# Fitting an antibody to a charged and nonpolar surface of a polymerase V subunit

A surface that mixes charged loops with nonpolar strands poses two chemical problems at once. Charged groups give up water when a binder covers them and need polar partners in return, while nonpolar groups need a close fit in shape. The site here is such a surface, on the autoproteolytic subunit of translesion error-prone DNA polymerase V from a Dadabacteria bacterium.

Target sequence: MRVSEIGVLDPSYNISLPLAKVRIPCGTGFPSPADDYLEERLDLNKLLIKHPAATYYARAEGDSMTGAGIFPGDILIVDKAIDEIRDRVIVAWLNGEFLVKRYYIDNRLGKVYLVSENPKYYPQEITPEMDFMIWGVVTYNIHKL

Starting antibody Fv: VH: EVQLQESGPSLVKPSQTLSLTCSVTGDLLTHEPWSWIRKFPGNKLEYMGYIRNKTKAFYHPSLKSRISITRDTSKNQHYLQLSSVTTEDTATYYCANYNLKYWGEGTLVTVSA VL: DIVLTQSPATLSVTPGDSVSLSCRASQSVGTELHWYQQKSHESPRLLIKYVDILRSGIPSRFSGSGSGTDFTLSINSVETEDFGMYFCQQSLSRLFTFGGGTKLEIK

Computed backbone of the complex, before any changes:
Amino acid sequence: MRVSEIGVLDPSYNISLPLAKVRIPCGTGFPSPADDYLEERLDLNKLLIKHPAATYYARAEGDSMTGAGIFPGDILIVDKAIDEIRDRVIVAWLNGEFLVKRYYIDNRLGKVYLVSENPKYYPQEITPEMDFMIWGVVTYNIHKL
Amino acid sequence: EVQLQESGPSLVKPSQTLSLTCSVTGDLLTHEPWSWIRKFPGNKLEYMGYIRNKTKAFYHPSLKSRISITRDTSKNQHYLQLSSVTTEDTATYYCANYNLKYWGEGTLVTVSA
Amino acid sequence: DIVLTQSPATLSVTPGDSVSLSCRASQSVGTELHWYQQKSHESPRLLIKYVDILRSGIPSRFSGSGSGTDFTLSINSVETEDFGMYFCQQSLSRLFTFGGGTKLEIK
């Protein structure tokens, strides 16, 4: 999965949204209007942006991560300040391209792989000859229905 | 836990080549860049450069004619060579990863006749 | 080269005092500014990355602020273990540069 766009977030723009604290059953009506259950407020910037100084957005392209719930055109929230990258979905630079993959270390073999979350694609072993750098960790995706 | 350890001679004569080894243990040798930094007497830190892969290195412009950083991934080691040293190259030399989160213990190299 | 100027050069305090250390950049570095502590006979230790993000395990008495060219490291209620050298470092350029350091010493 490739990245078609990278940009900065504006955490200074705050919008508090009502949060319903009740389970909304699928396929049935409400027992009462949803506004009767709104007890909290949610600011999506505060939810999505843990490290404002190090958080960016990226737009996903292609289908190699659909098994992780990431689809073409999704907006990814990317945090450069996260150091724990093992088994995380990352944005990486590899041989001239920004890619979205899962970072996997095979400790037994001492090898690093960029893994797709789609059975159509094979893992990419990262070798010392490759131009590779981890850019950031994907924490959320925003998928338009 | 990632651990880094510098090794090499502590005394080098002027005009010789300073050669240091950084050994990495406790995790896989990552494919991120690995760095060399030195601290002069008087607490001045200088970033010397990094090695990103076998052929991709970046060097401080003032050192470019004298410095070589190389790596051997099979040994989890990377190497610093600084040629034509003078007494002004006396410093404590550190290896580190690219984002400077992990540092070696440092090794003092004195350049003296 | 992006020059980082730290002030003061030396700061003498009593444990329990609160202090602020300044780092000024010769050009904007955005939020690519990091802080290190170095005690005698030890390697530099990353304290704060990206202006205000504490490294895991760093006490909450440390905090960072600023953006662009003016940055501050604050230590609320200095403890005896905090004495040593403090350096800022920028990563906007791949030629990383460090400030000249501030020595925090016991009064």

HC and LC denote the antibody's heavy and light chains, each numbered sequentially, and residues without a chain label belong to the target. Nothing here is measured: the structures are predicted, and each outcome comes from comparing how the modelled interfaces score. Every variant is made from the best design so far and judged against it.

## The light chain and the loop from K80 to D83

The framework mutation LC K49Y is predicted to bind worse than the starting design. The original lysine packs against A81, hydrogen-bonds to its backbone and forms a salt bridge with D83. Tyrosine has no positive charge to offer D83, a plausible reason for the decline, although the variant's pose is too uncertain to show what the ring does. The lysine stays.

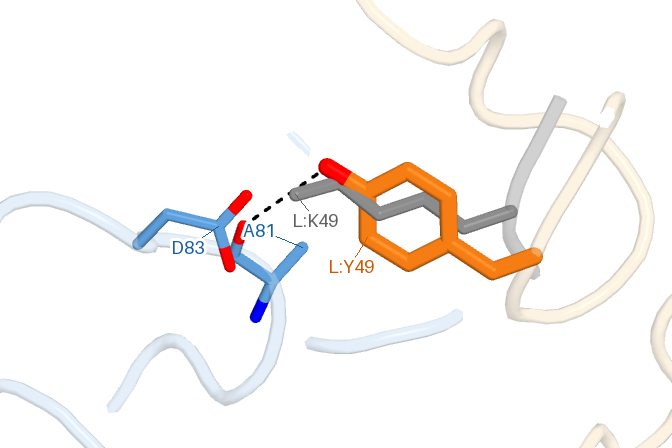
LC K49Y beside target A81 and D83, with the old side chain in gray, the new one in orange and target residues in blue. Dashes in these pictures mark polar contacts in a single prediction; the text counts only contacts that most of the models share.

Combining HC K101Y with LC Y50V is predicted to be very harmful. HC K101, in CDR-H3, supplies a second salt bridge to D83, and LC Y50, in CDR-L2, lies against A54, K80 and A81. The variant removes a charge and shrinks a ring to a short branched group. No reliable pose emerges, and either loss could be responsible.

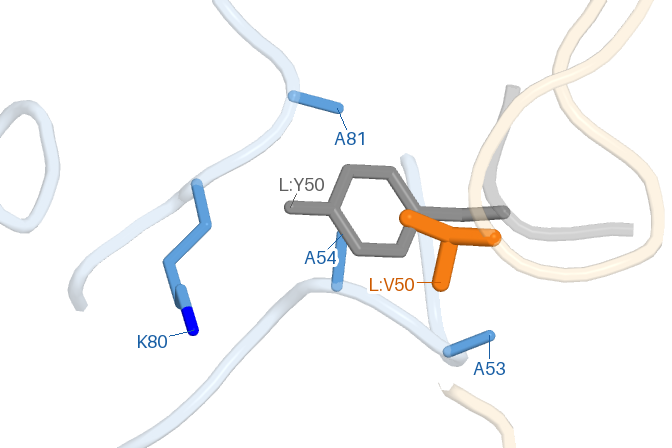
LC Y50V with target A53, A54, K80 and A81.

LC E32W together with LC Y50M is far inferior by the score. LC E32, in CDR-L1, pairs with the positive charge of K80, which tryptophan cannot do, and methionine replaces the flat tyrosine with a flexible chain. Both mutations alter partners of K80, perhaps unsettling that whole patch, but the complex cannot be placed with confidence. The starting design remains the best so far.

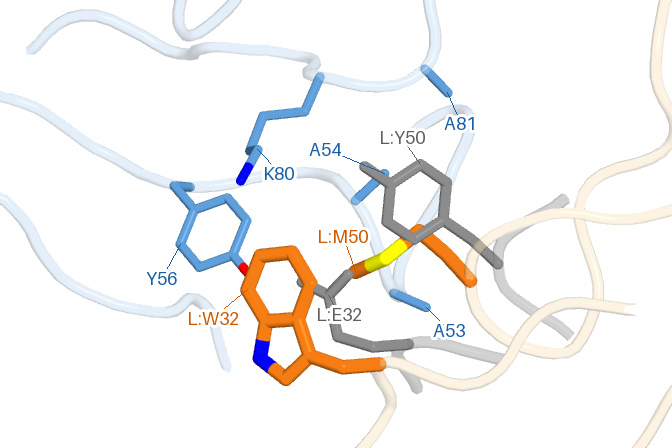
LC Y50M and LC E32W near target A53, A54, Y56, K80 and A81.

## CDR-H1, CDR-H2 and the loop from I126 to D131

A variant carrying HC H31S, HC N53S and HC K54N is predicted to bind better, and all three mutations are carried forward. HC H31 packs against V112, I126, T127, P128 and F132 and hydrogen-bonds to the I126 backbone, whereas serine only grazes Y103, V112, F132 and I134. HC S53 gives up the asparagine's hydrogen bond to the M130 backbone. HC N54 trades a salt bridge with E129 for a hydrogen bond, still packs on P128 and adds a backbone-to-backbone hydrogen bond with it.

Nearby, HC L28 gains packing with K111, HC T30 with P128 and HC R52 with D131, while HC D27 loses its salt bridge to R86. Smaller side chains may let the two loops settle differently against the target, though no single mutation can take the credit.

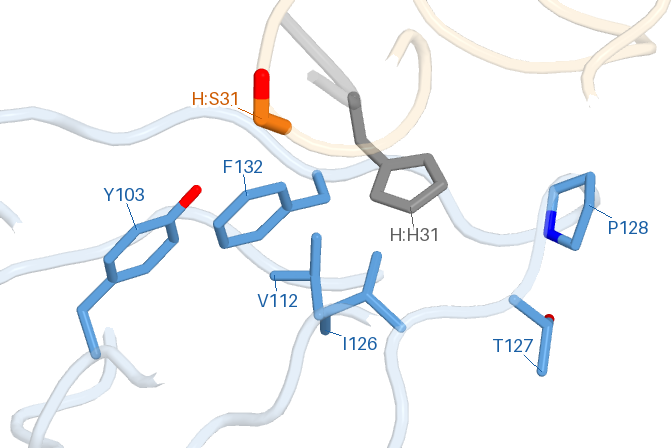
HC H31S among target Y103, V112, I126, T127, P128 and F132.

HC N54Y, LC K49H and LC I53T together are inferior by the score. HC Y54 packs on P128 and E129 but lacks the hydrogen bonds to both. LC H49 keeps the contacts with A81 and loses the salt bridge to D83, as expected of a mostly neutral side chain. LC T53 touches A81 as well as the isoleucine's partner, H51. The lost polar contacts seem to outweigh the extra packing.

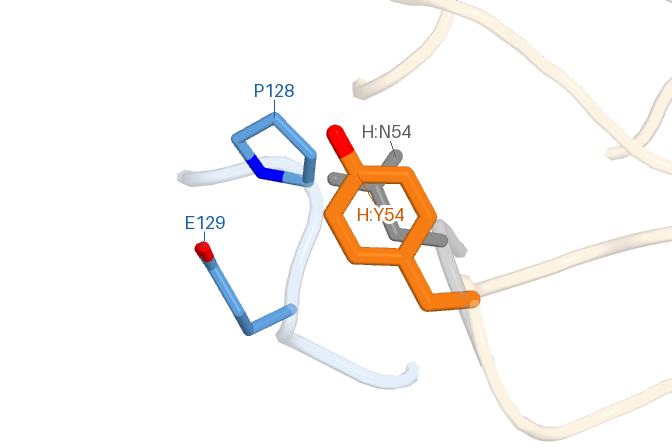
HC N54Y next to target P128 and E129.

On its own, HC R52L is predicted to bind much worse. This CDR-H2 arginine packs against D131 and forms a salt bridge with it. Leucine would leave that carboxylate facing a hydrocarbon. The variant has no dependable pose, but as a single mutation it suggests that the position needs a long, positive side chain.

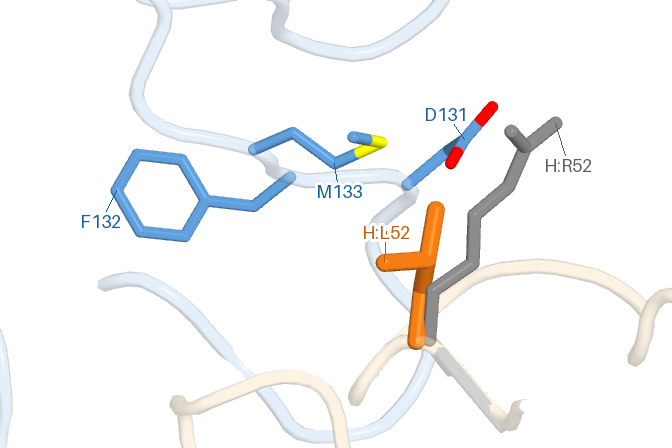
HC R52L laid onto the earlier design's pose, with target D131, F132 and M133.

HC E32Q, in CDR-H1, is predicted to be helpful and joins the best design so far. Neither the glutamate nor the glutamine makes a consistent contact with the target, so contacts do not explain the gain. Removing a negative charge might ease the approach to an acidic region, or it might alter the shape of the loop.

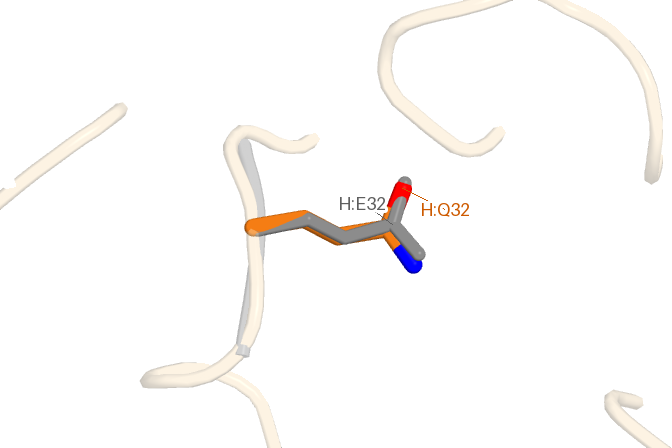
HC E32Q, with no target residue close enough to be drawn.

With HC S31D and HC T55A, the predicted binding becomes far worse. HC S31 sits lightly against Y103, V112, F132 and I134, and HC T55 just brushes E129. Placing a carboxylate by that largely nonpolar patch is probably costly. Without a trustworthy pose or separate variants, however, the alanine cannot be cleared.

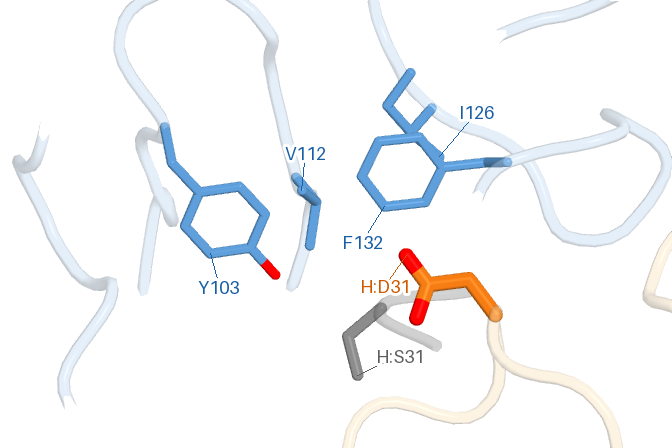
HC S31D near target Y103, V112, I126 and F132.

## CDR-L2 and the heavy-chain loops

The single mutation LC Y50E is far inferior by the score. In the best design so far, this tyrosine covers A53, A54, K80 and A81. Glutamate could in principle pair with K80, but the model finds no convincing pose. Three alanines and the hydrocarbon stem of a lysine appear to suit a broad ring, in keeping with the poor results of the variants containing valine or methionine here.

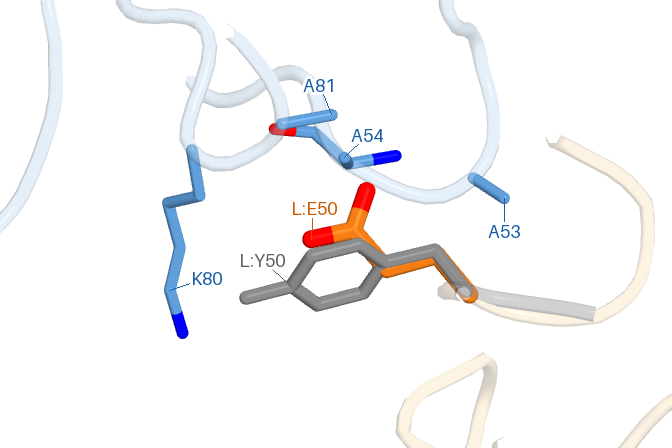
LC Y50E laid onto the earlier design's pose, beside target A53, A54, K80 and A81.

Introducing HC S31Y, HC N54K and HC T55G is predicted to do great harm. Tyrosine may crowd the space that serine occupies by V112 and F132. Lysine restores the starting residue at HC 54, displacing the asparagine that lies against P128, and glycine may loosen CDR-H2 near E129. These remain conjectures, since the variant's position on the target is unresolved.

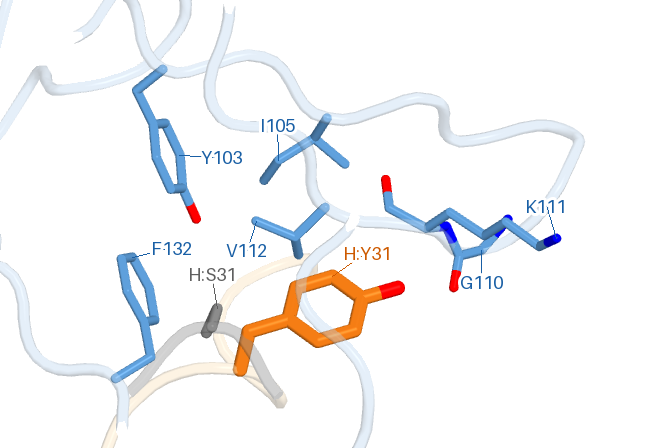
HC S31Y laid onto the earlier design's pose, among target Y103, I105, G110, K111, V112 and F132.

HC S31N paired with LC D52N is also predicted to bind much worse. HC N31 forms a hydrogen bond with Y103, and HC S53 gains packing on E129, but HC L28 loses its packing with K111 and HC P33 with M133. LC 52 makes only glancing contact with A53 as either residue. The new hydrogen bond may come at the price of shifting CDR-H1.

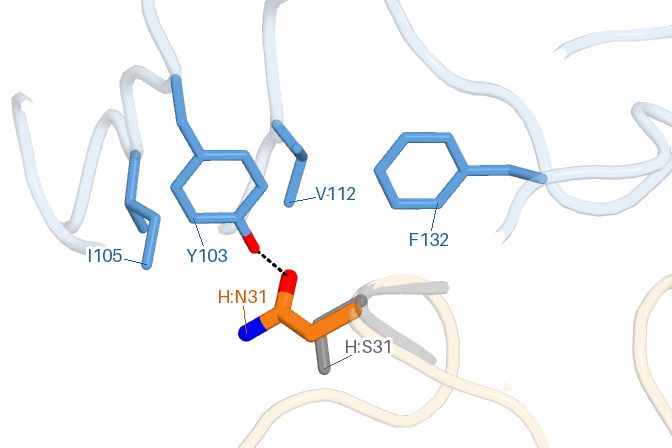
HC S31N with target Y103, I105, V112 and F132.

HC R52K with LC D52N is superior by the score, and this pair is carried forward. Like arginine, the lysine packs on D131 and M133 and forms a salt bridge with D131, while LC N52 still only skims A53. The unchanged contacts neither explain the gain nor assign it to one mutation. Because LC D52N is tolerated here, HC S31N becomes the likelier cause of the previous variant's decline.

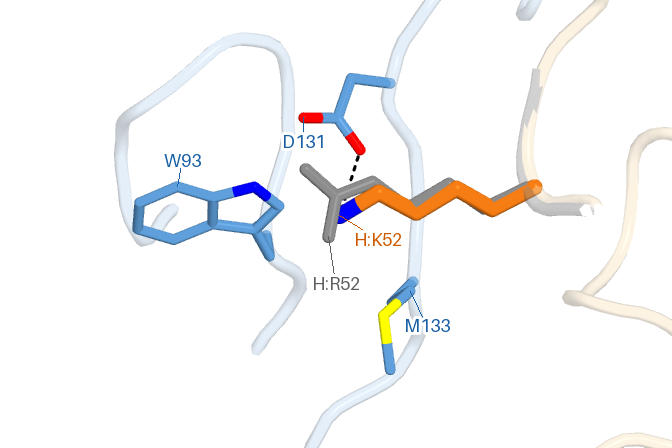
HC R52K beside target W93, D131 and M133.

## The edges of the site and the contacts around M133

LC I53Y is predicted to be harmless but no real help, so isoleucine is retained. The isoleucine in CDR-L2 touches only H51. Tyrosine packs on H51, P52 and A53 and hydrogen-bonds to the A53 backbone. Added contacts need not improve a design, perhaps because they only replace interactions with water.

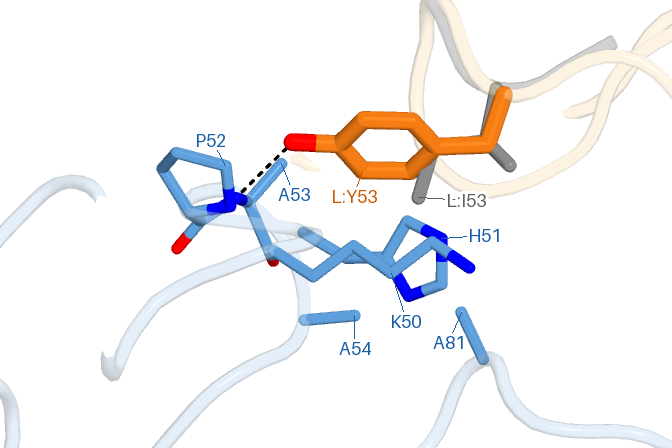
LC I53Y near target K50, H51, P52, A53, A54 and A81.

The combination of HC S31G, HC N54H and LC E32K proves far inferior by the score. Glycine grazes the same patch as serine. HC H54 keeps the backbone hydrogen bond with P128 but packs on E129 instead. LC K32 loses the salt bridge to K80 and makes only faint contact with Y56. Putting a positive charge where K80 had a negative partner is the most obvious suspect, though it is not tested alone.

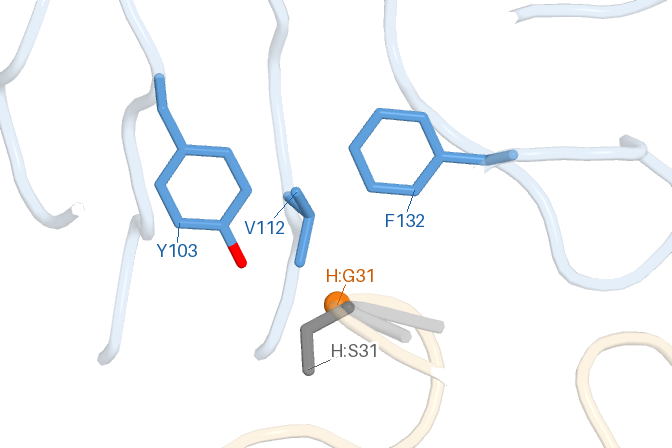
HC S31G with target Y103, V112 and F132.

HC L29I, HC T30I and HC K52R together leave the predicted binding about the same and are not adopted. HC 29 has no regular target contact before or after. HC I30 extends the threonine's packing on P128 to V112, I126 and T127. HC R52 preserves the salt bridge with D131 and the packing on M133, but no longer packs on D131. The mutations may each be neutral, or their effects may cancel.

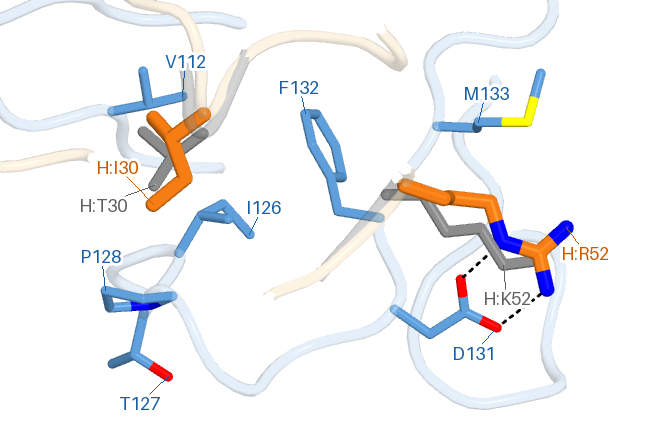
HC T30I and HC K52R with target V112, I126, T127, P128, D131, F132 and M133.

In CDR-H3, HC Y98L is predicted to be harmful. Both side chains pack on M133, so the contacts alone do not account for the difference. Aromatic rings often interact favorably with methionine sulfur, and leucine may be a poorer match.

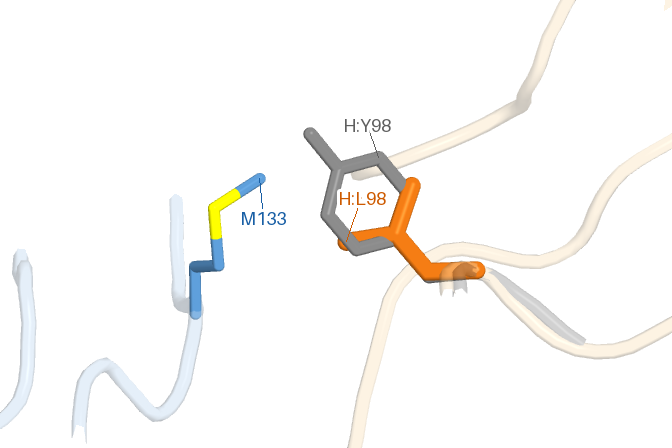
HC Y98L against target M133.

HC N54Y combined with LC K49R is predicted to bind far worse. Arginine reproduces the lysine's contacts with A81 and D83, and LC I53 gains packing on A81. HC Y54, however, leaves P128 for E129 and loses the backbone hydrogen bond, while HC K52 loses its packing on D131. A disturbed CDR-H2 would fit both variants containing HC N54Y, although the bulkier arginine may contribute.

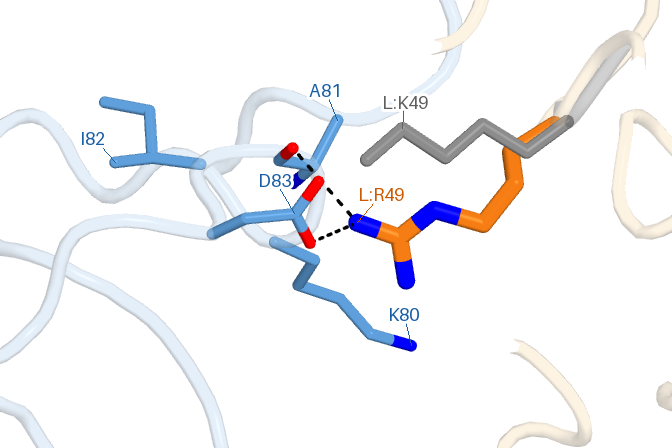
LC K49R beside target K80, A81, I82 and D83.

## What this target asks of a binder

The best design overall carries HC H31S, HC E32Q, HC R52K, HC N53S, HC K54N and LC D52N. It is predicted to bind far better than the starting design, with moderate confidence in the modelled interface.

Final antibody Fv: VH: EVQLQESGPSLVKPSQTLSLTCSVTGDLLTSQPWSWIRKFPGNKLEYMGYIKSNTKAFYHPSLKSRISITRDTSKNQHYLQLSSVTTEDTATYYCANYNLKYWGEGTLVTVSA VL: DIVLTQSPATLSVTPGDSVSLSCRASQSVGTELHWYQQKSHESPRLLIKYVNILRSGIPSRFSGSGSGTDFTLSINSVETEDFGMYFCQQSLSRLFTFGGGTKLEIK

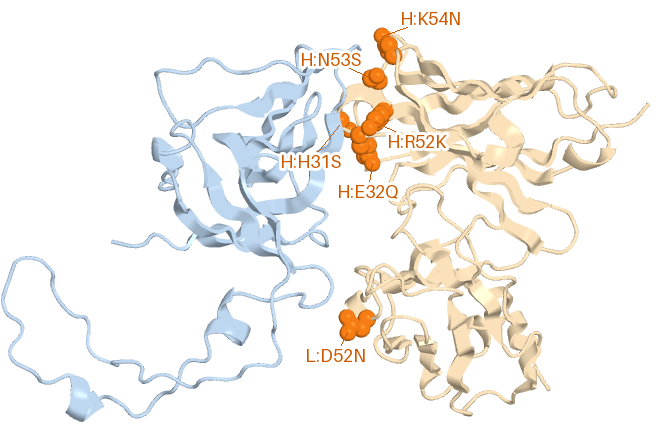
The whole final complex, with the target in pale blue, the binder in pale orange and side chains that differ from the start as orange spheres.

The predictions favor keeping the charge pairs that span the site. D131 takes a positive side chain at HC 52, either lysine or arginine, and also pairs with HC K56. D83 is met by LC K49 and HC K101, and K80 by LC E32. The evidence is most direct for HC 52 and LC 49, each of which is mutated alone.

For packing, they favor tyrosine at LC 50, over A53, A54, K80 and A81, and at HC 98, against M133. Serine at HC 31 and asparagine at HC 54 appear to suit the region around V112 and P128, though both are tested only alongside other mutations. Neutral glutamine is preferred to glutamate at HC 32, even without a steady contact.

The changes to avoid are removing or reversing the paired charges, replacing either tyrosine with a nonaromatic residue and, more tentatively, putting bulk at HC 54 or exchanging the serine at HC 31. Larger hydrophobic surfaces at LC 53, or at HC 30 in the combination tried, add contacts without a predicted gain.